# Designing a nanobody against a Nocardia DUF6294 protein

Target, a DUF6294 domain-containing protein from Nocardia: MAVSLLRILSRSAAAAALLASAVAGAGAVAHADVPDKVFTWNHDIHSGDCTMFAGATWHVRYDGVAWFDGVVTSGDDNDAWLMHAQLIGANGKYLGNLIAQQPGVDDIGRFVKNLPDSSRREPWHADATYFLGDRGASGVSVVFEQLEGINLQSHC

Starting nanobody, numbered sequentially along its chain: EVQLLESGGGLVQPGGSLRLSCAASGRTFSRLPMAWFRQAPGKERELVSEITFNGLTGYADSVKGRFTISRDNSKNTLYLQMNSLKPEDTAVYYCNALEVSRGEPTRYWGQGTLVTVSS

In silico complex, binder last:
């Protein structure tokens, strides 16, 4: 079992300022401009013959949007890389799972990359959402406020 | 190109019940996470409840146990059953859908439906 836990404390005042104001609706628009939290694994992750190369990254926005970018390969043709991503707060507090946007997946927390050709390094982009929950003290999701790490559970 | 239209708001006494509906049109409703938000006069919009395309749900603490979100993908409709209503539930209620594609979010909002809880 190749499980990697990486915690990257995200602290920044200098974020993209266009976030909530780009959403057009009849109701109120969120006024908070909050930088993304970015979590990177700076080492290769191995599962059997499969590799997820260093630089794999989850990006999490304050507003329920997240995405993954990485590069993966397998040792055998017609393999698949699987991943779950748990949002983790202080002292290992579980905050919820990232939710895949891929249709037809029975486990909506499971991200899948098919690897038909073991001779290729495959870029892997995955879009995700997460439940916002209550508003925290800063005016954004308490899940986002408390987020300190991602527990990446991955295998091939 | 998802269009959302809320209905079912009105005036109700404390302790009463209402059921809100949100009719969706346009492309695939059944693939989008959806939510109800509300905004009381002079206050910021806040999340009430959220639901995944396959029916997992989340609730704000202030409504948990009293409100139930559901969806009927065959009718492209989102619902909010509101029981044990309190004056602090008075707000305009908004339906929301979130579509994420190629790293780009698109958020769809309805026009809102007013719920007033008053004796």
């Amino acid at each position: 079992m190749a499980v990697s836990l990486l915690r990257i404390l995200s602290r920044s005042a200098a974020a993209a300022a266009l976030l909530a104001s780009a959403v057009a609706g009849a109701g109120a628009v969120a006024h908070a401009d909050v930088p993304d939290k970015v979590f990177t694994w700076n080492h290769d992750i191995h599962s059997g013959d499969c590799t997820m190369f260093a630089g794999a990254t989850w990006h999490v926005r304050y507003d329920g949007v997240a995405w993954f970018d990485g590069v993966v390969t397998s040792g055998d043709d017609n393999d698949a890389w699987l991943m779950h991503a748990q949002l983790i707060g202080a002292n290992g507090k579980y905050l919820g799972n990232l939710i895949a946007q891929q249709p037809g997946v029975d486990d909506i927390g499971r991200f899948v990359k098919n690897l038909p050709d073991s001779s290729r390094r495959e870029p892997w982009h995955a879009d995700a959402t997460y439940f916002l929950g209550d508003r925290g003290a800063s005016g954004v999701s308490v899940v986002f406020e408390q987020l300190e790490g991602i527990n990446l559970q991955s295998h091939c | 190109e998802v269009q959302l239209l809320e209905s079912g708001g009105g005036l109700v006494q404390p302790g009463g019940s209402l059921r809100l509906s949100c009719a969706a049109s346009g492309r695939t409703f059944s693939r989008l996470p959806m939510a109800w938000f509300r905004q009381a006069p002079g206050k910021e919009r806040e999340l009430v409840s959220e639901i995944t395309f396959n029916g997992l749900t989340g609730y704000a603490d202030s409504v948990k146990g009293r409100f139930t979100i559901s969806r009927d993908n065959s009718k492209n409709t989102l619902y909010l059953q509101m029981n044990s209503l309190k004056p602090e539930d008075t707000a305009v209620y908004y339906c929301n859908a979130l579509e994420v594609s190629r790293g780009e979010p698109t958020r769809y909002w309805g026009q809102g439906t007013l719920v007033t809880v008053s004796s």

All structures and outcomes described here are computed predictions, unverified by measurement.

## Candidate 1

Putting lysine in place of Glu50, tyrosine in place of Gly58 and threonine in place of Arg107 renders the binder far less potent in prediction. No reliable pose emerges. In the starting design, which remains the current lead, Glu50 in CDR2 hydrogen-bonds to the backbone of target Leu132 and Gly133, and Arg107 in CDR3 forms a salt bridge with target Asp63. Reversing one charge and removing the other probably disrupts both anchors.

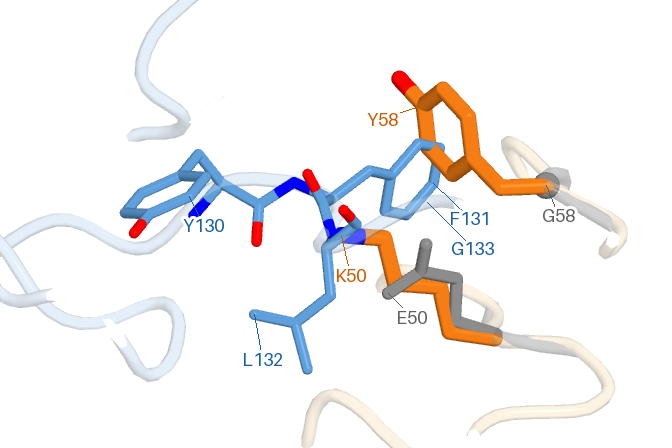
Lysine in place of Glu50 and tyrosine in place of Gly58, overlaid on the earlier pose near target Phe131 to Gly133, with old side chains gray, new ones orange and target residues blue. These views use one predicted model apiece and draw its polar contacts as dashes; some don't hold up in repeat predictions, and the text doesn't count them.

## Candidate 2

In this model, valine in place of Thr52 and glycine in place of Pro105 appear to improve binding. Valine, threonine's nonpolar counterpart, keeps the packing on target Phe131 but releases Ile108. Glycine gives up proline's packing on target Val65, perhaps letting CDR3 settle differently: binder Val100 gains target Gln101 and Thr129, although the Arg107 salt bridge disappears. This becomes the current lead.

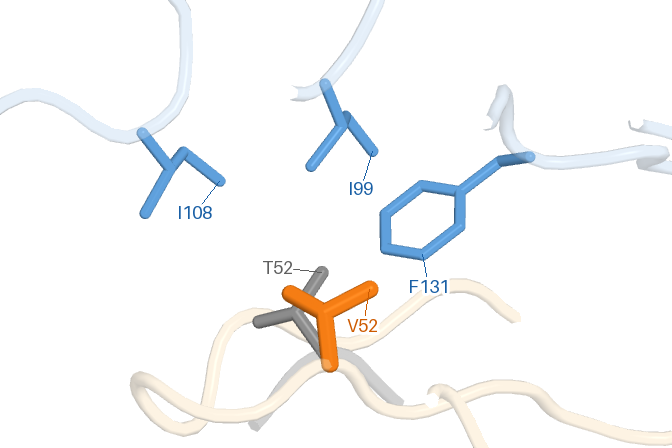
Valine in place of Thr52, with target Ile99, Ile108 and Phe131.

## Candidate 3

With leucine in place of Val52, lysine in place of Arg102 and glutamine in place of Gly105, predicted binding worsens greatly. The model cannot place the binder confidently. Leucine may crowd target Phe131, and glutamine adds bulk where glycine only grazes target Arg61 and Val65, but neither explanation can be confirmed.

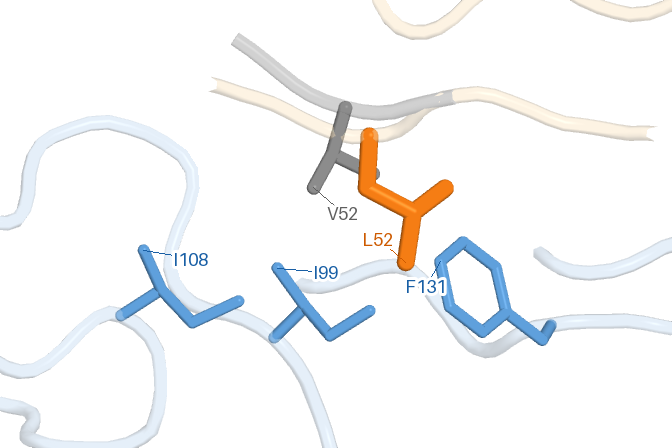
Leucine in place of Val52, overlaid on the earlier pose beside target Ile99, Ile108 and Phe131.

## Candidate 4

For tryptophan in place of Glu50, valine in place of Phe53 and tryptophan in place of Gly105, computed affinity is sharply down. Again there is no dependable pose. Tryptophan lacks glutamate's hydrogen-bond acceptors, and valine offers less surface than Phe53 presents to target Pro103 and Ile108. The lead stands.

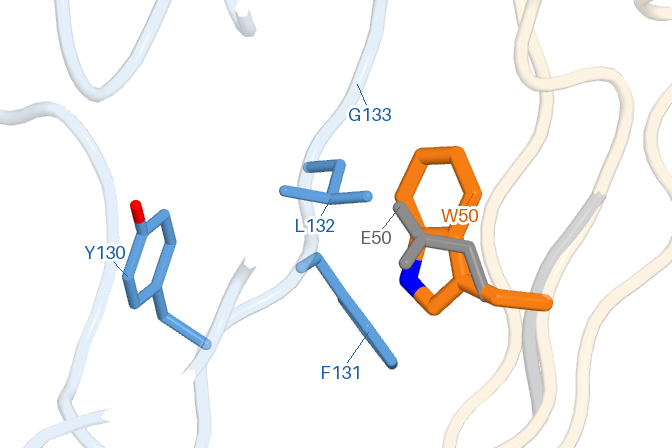
Tryptophan in place of Glu50, overlaid on the earlier pose near target Tyr130 to Gly133.

## Candidate 5

Isoleucine in place of Val52, leucine in place of Arg102 and tyrosine in place of Arg107 render the binder much less potent in the model. Isoleucine adds target Ile99 and Ile108, and tyrosine packs on target Asp63. Meanwhile, position 102 loses target His125, binder Phe37 loses target Leu132, and binder Leu56 loses target Ile108. These exchanges do not readily explain so large a drop.

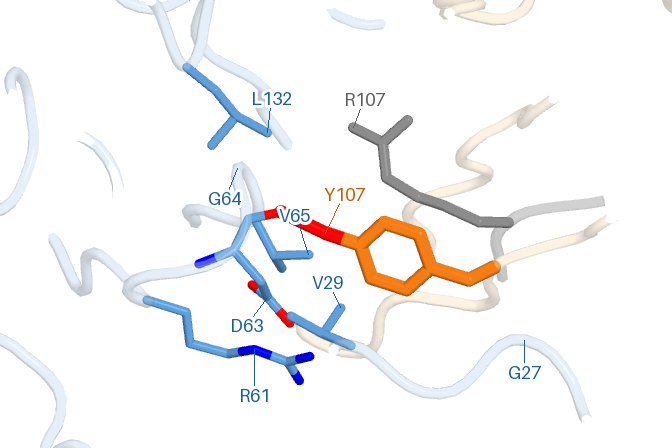
Tyrosine in place of Arg107, near target Arg61, Asp63 and Val65.

## Candidate 6

Glutamate in place of Arg31, tryptophan in place of Phe53 and alanine in place of Thr57 appear to leave the modelled binder better at binding. Tryptophan retains target Pro103 and Ile108 while spreading across Ile99, Ala100 and Gln101. In CDR1, Glu31 rests on target Pro103, where arginine had no stable contact. Position 57 still only brushes target Phe131. The broader ring plausibly helps, though its effect is not isolated. All three mutations are carried forward.

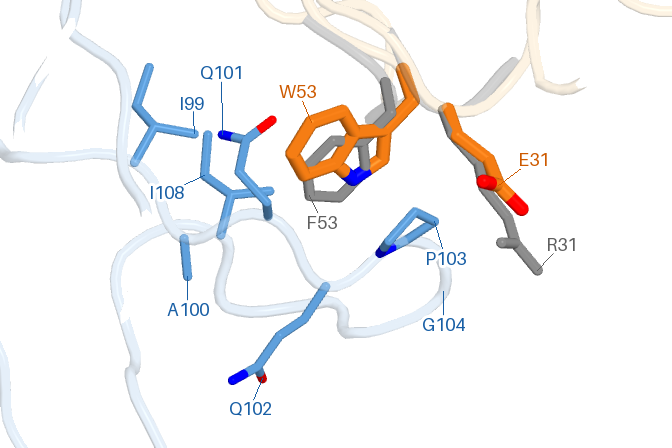
Tryptophan in place of Phe53 and glutamate in place of Arg31, with the old binder overlaid on the new pose near target Ile99 to Gly104 and Ile108.

## Candidate 7

With arginine in place of Pro33 and asparagine in place of Gly103, predicted binding holds about level. Arginine adds a hydrogen bond to target Thr129 and packing on Phe131, while asparagine hydrogen-bonds to target Trp67. Losses may cancel these gains, since binder Val100 leaves target Val65 and Thr129. Neither mutation is kept.

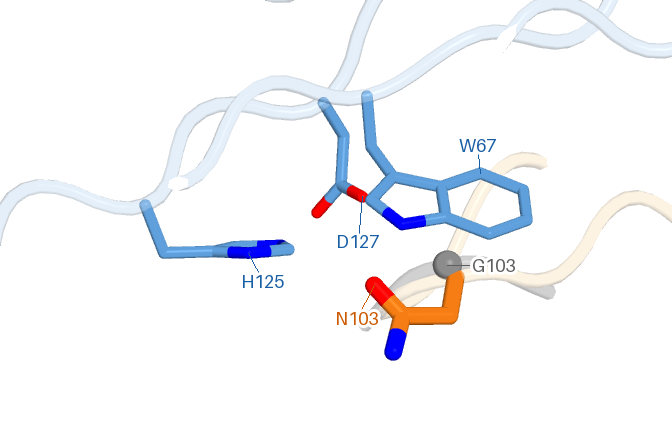
Asparagine in place of Gly103, with target Trp67, His125 and Asp127.

## Candidate 8

For serine in place of Glu31, aspartate in place of Gly105 and phenylalanine in place of Arg107, predicted affinity falls steeply. The binder adopts a different pose. Ser31 loses target Pro103, Asp105 lies near the like charge of target Asp33, and Phe107 packs on target Gly139 and Val140. These contacts say little about how each residue would suit the original site.

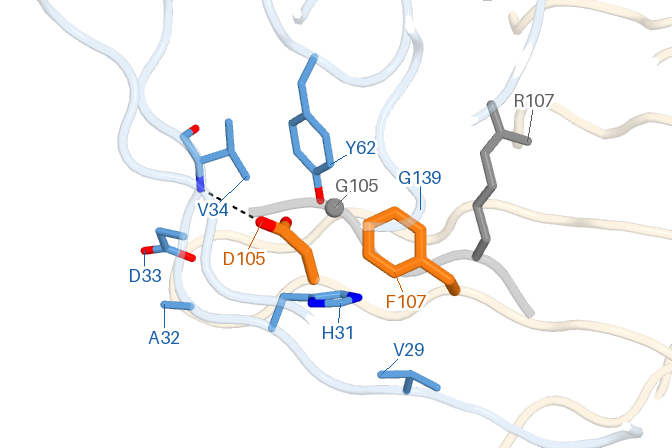
Phenylalanine in place of Arg107 and aspartate in place of Gly105, with the old binder overlaid on the new pose near target Val29, Asp33, Tyr62 and Gly139.

## Candidate 9

Lysine in place of Pro33, phenylalanine in place of Glu99 and phenylalanine in place of Arg107 render the binder more potent in prediction. Lys33 keeps target Thr129 and hydrogen-bonds to the Tyr130 backbone. Phe99 packs on target Gln101, where glutamate made no lasting contact. Phe107 trades a hydrogen bond to the target Asp63 backbone for packing on Asp63 and Val65.

Binder Glu31 and Val100 also gain backbone hydrogen bonds to target Gln101, while Trp53 exchanges packing on target Ala100 and Ile108 for Thr129. This becomes the current lead. Phe107 also appears in candidate 8, so a mutation cannot be judged apart from its companions.

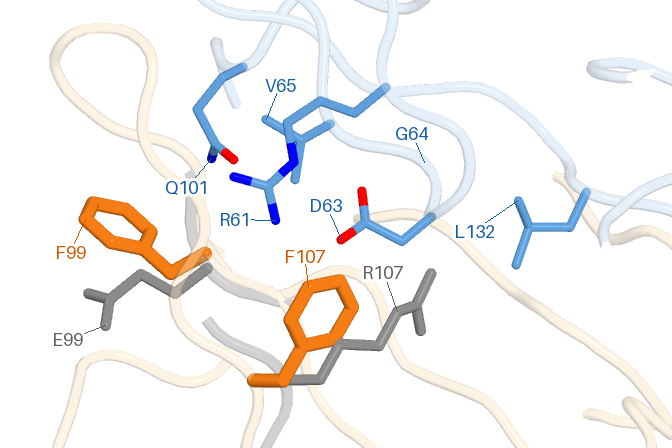
Phenylalanine in place of both Arg107 and Glu99, with target Asp63, Val65 and Gln101.

## Candidate 10

In this model, leucine in place of Ala57 and glycine in place of Phe107 appear to weaken binding. Leucine, like alanine, scarcely reaches target Phe131, so it offers little to offset glycine's loss of target Asp63 and Val65. Binder Phe99 also leaves target Gln101. Removing the ring is a plausible cause, and the lead is retained.

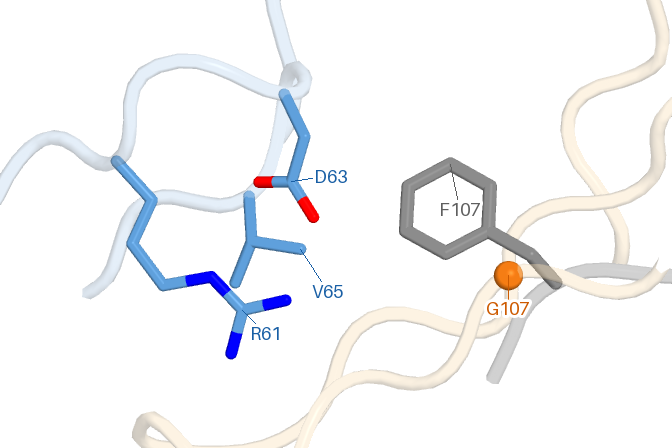
Glycine in place of Phe107, with target Arg61, Asp63 and Val65.

## Candidate 11

With tyrosine in place of both Phe99 and Ser101, binding is expected to stay about the same. Tyr99 packs on target Gln101 as phenylalanine does, and Tyr101, like serine, only skims target Asp127. Neither tyrosine finds a new partner, and neither is kept.

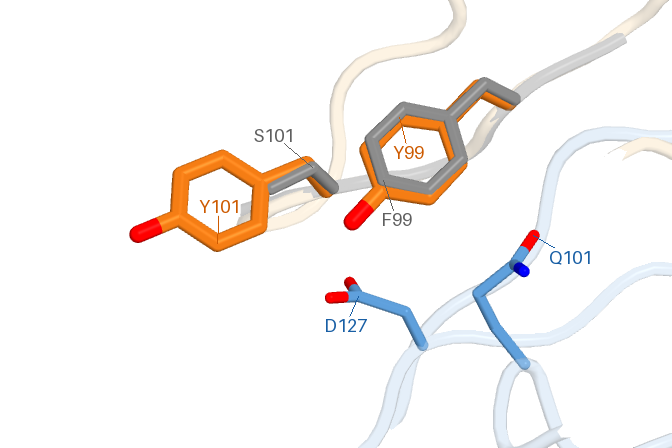
Tyrosine in place of Phe99 and Ser101, with target Gln101 and Asp127.

## Candidate 12

For isoleucine in place of Val100 and leucine in place of Gly103, computed affinity is down. Isoleucine adds target Thr129. Leucine packs on target Trp67 and His125 but loses glycine's backbone hydrogen bond to Asp127. Binder Glu31 and Trp53 also leave target Pro103, suggesting that the added bulk shifts the fit. The lead is unchanged.

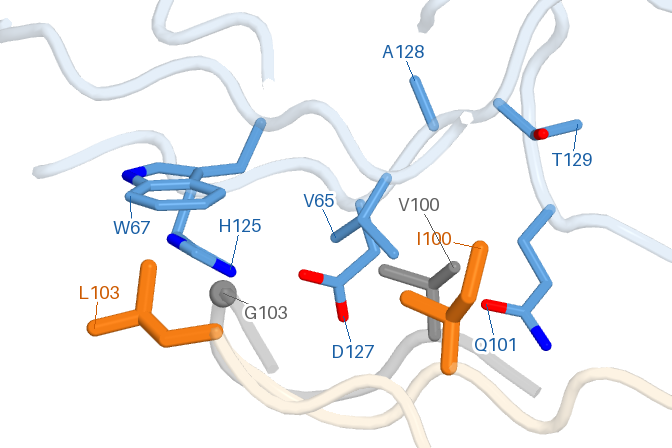
Isoleucine in place of Val100 and leucine in place of Gly103, near target Val65, Trp67, His125, Asp127 and Thr129.

## Candidate 13

Threonine in place of Ser30, alanine in place of Ile51 and proline in place of Gly105 render the binder less potent in the model. Threonine packs on target Pro103 and proline on target Arg61 and Val65, but alanine loses a faint contact with target Phe131. Binder Glu31 loses target Gln101 and Pro103, and Trp53 trades target Ile99 for Ile108. Proline's rigidity may contribute, consistent with candidate 2. The mutations are dropped.

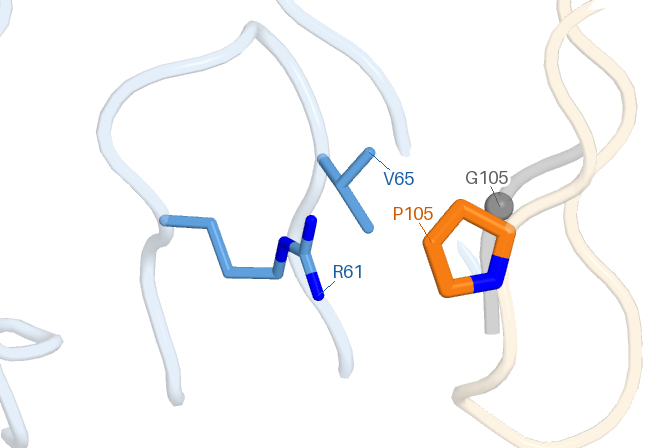
Proline in place of Gly105, with target Arg61 and Val65.

## Candidate 14

Tryptophan in place of Glu50 and asparagine in place of Val100 appear to leave the modelled binder far worse at binding. No trustworthy pose results. Glutamate's hydrogen bonding is again sacrificed, and polar asparagine probably suits target Val65 less well than valine does. Either change could be responsible.

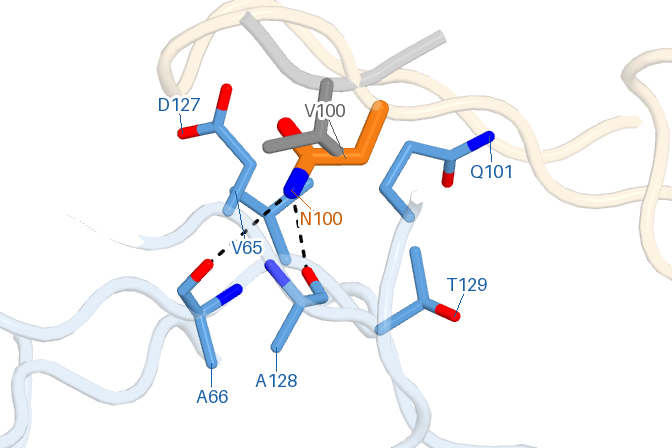
Asparagine in place of Val100, overlaid on the earlier pose near target Val65, Gln101 and Asp127.

## Candidate 15

With arginine in place of Glu31, arginine in place of Phe99 and asparagine in place of Phe107, predicted binding worsens. Arg31 only grazes target Gln101 and Pro103, and Arg99 finds no stable partner. Asn107 hydrogen-bonds to target Asp63, which apparently cannot repay the packing lost at all three positions.

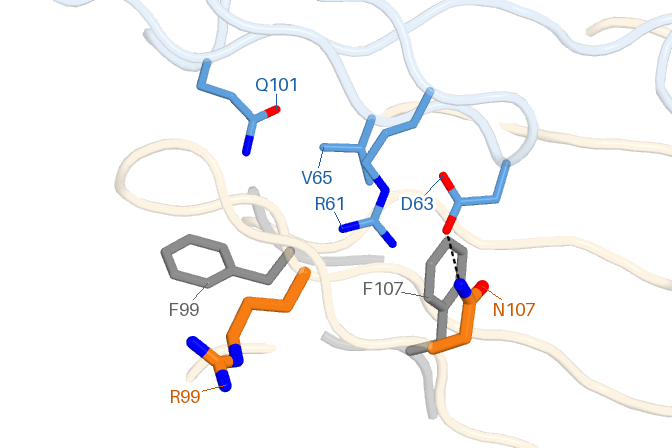
Asparagine in place of Phe107 and arginine in place of Phe99, with target Asp63, Val65 and Gln101.

## What the predictions favor

Candidate 9 is the best overall, with a confidently modelled interface and far better predicted binding than the start. Its mutations are Glu31, Lys33, Val52, Trp53, Ala57, Phe99, Gly105 and Phe107.

Final sequence: EVQLLESGGGLVQPGGSLRLSCAASGRTFSELKMAWFRQAPGKERELVSEIVWNGLAGYADSVKGRFTISRDNSKNTLYLQMNSLKPEDTAVYYCNALFVSRGEGTFYWGQGTLVTVSS

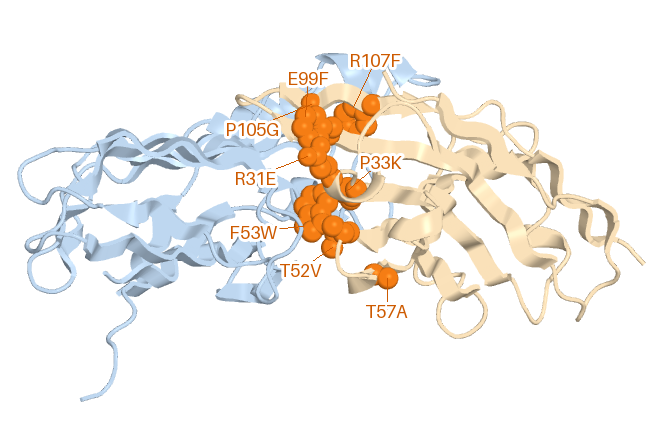
The final complex, with the target pale blue, the binder pale orange and side chains that differ from the start as orange spheres.

Because mutations always come in groups, each preference is an inference. The predictions favor aromatic rings at binder positions 53, across the target's Ile99 to Pro103 loop; 99, against target Gln101; and 107, against target Asp63 and Val65. They favor compact valines at 52, beside target Phe131, and 100, beside target Val65.

Polar contacts complete the fit. Binder Glu50 holds the backbone of target Leu132 and Gly133, Lys33 reaches target Tyr130, and Glu31 meets target Gln101. The backbone of binder Arg102 and Gly103 bonds to target Asp127, and framework Glu44 pairs with target Arg135.

Avoid replacing Glu50, enlarging Val52 or putting a side chain on Gly105, since every candidate that does so is predicted to bind worse. Extra contacts count for little when they displace existing ones.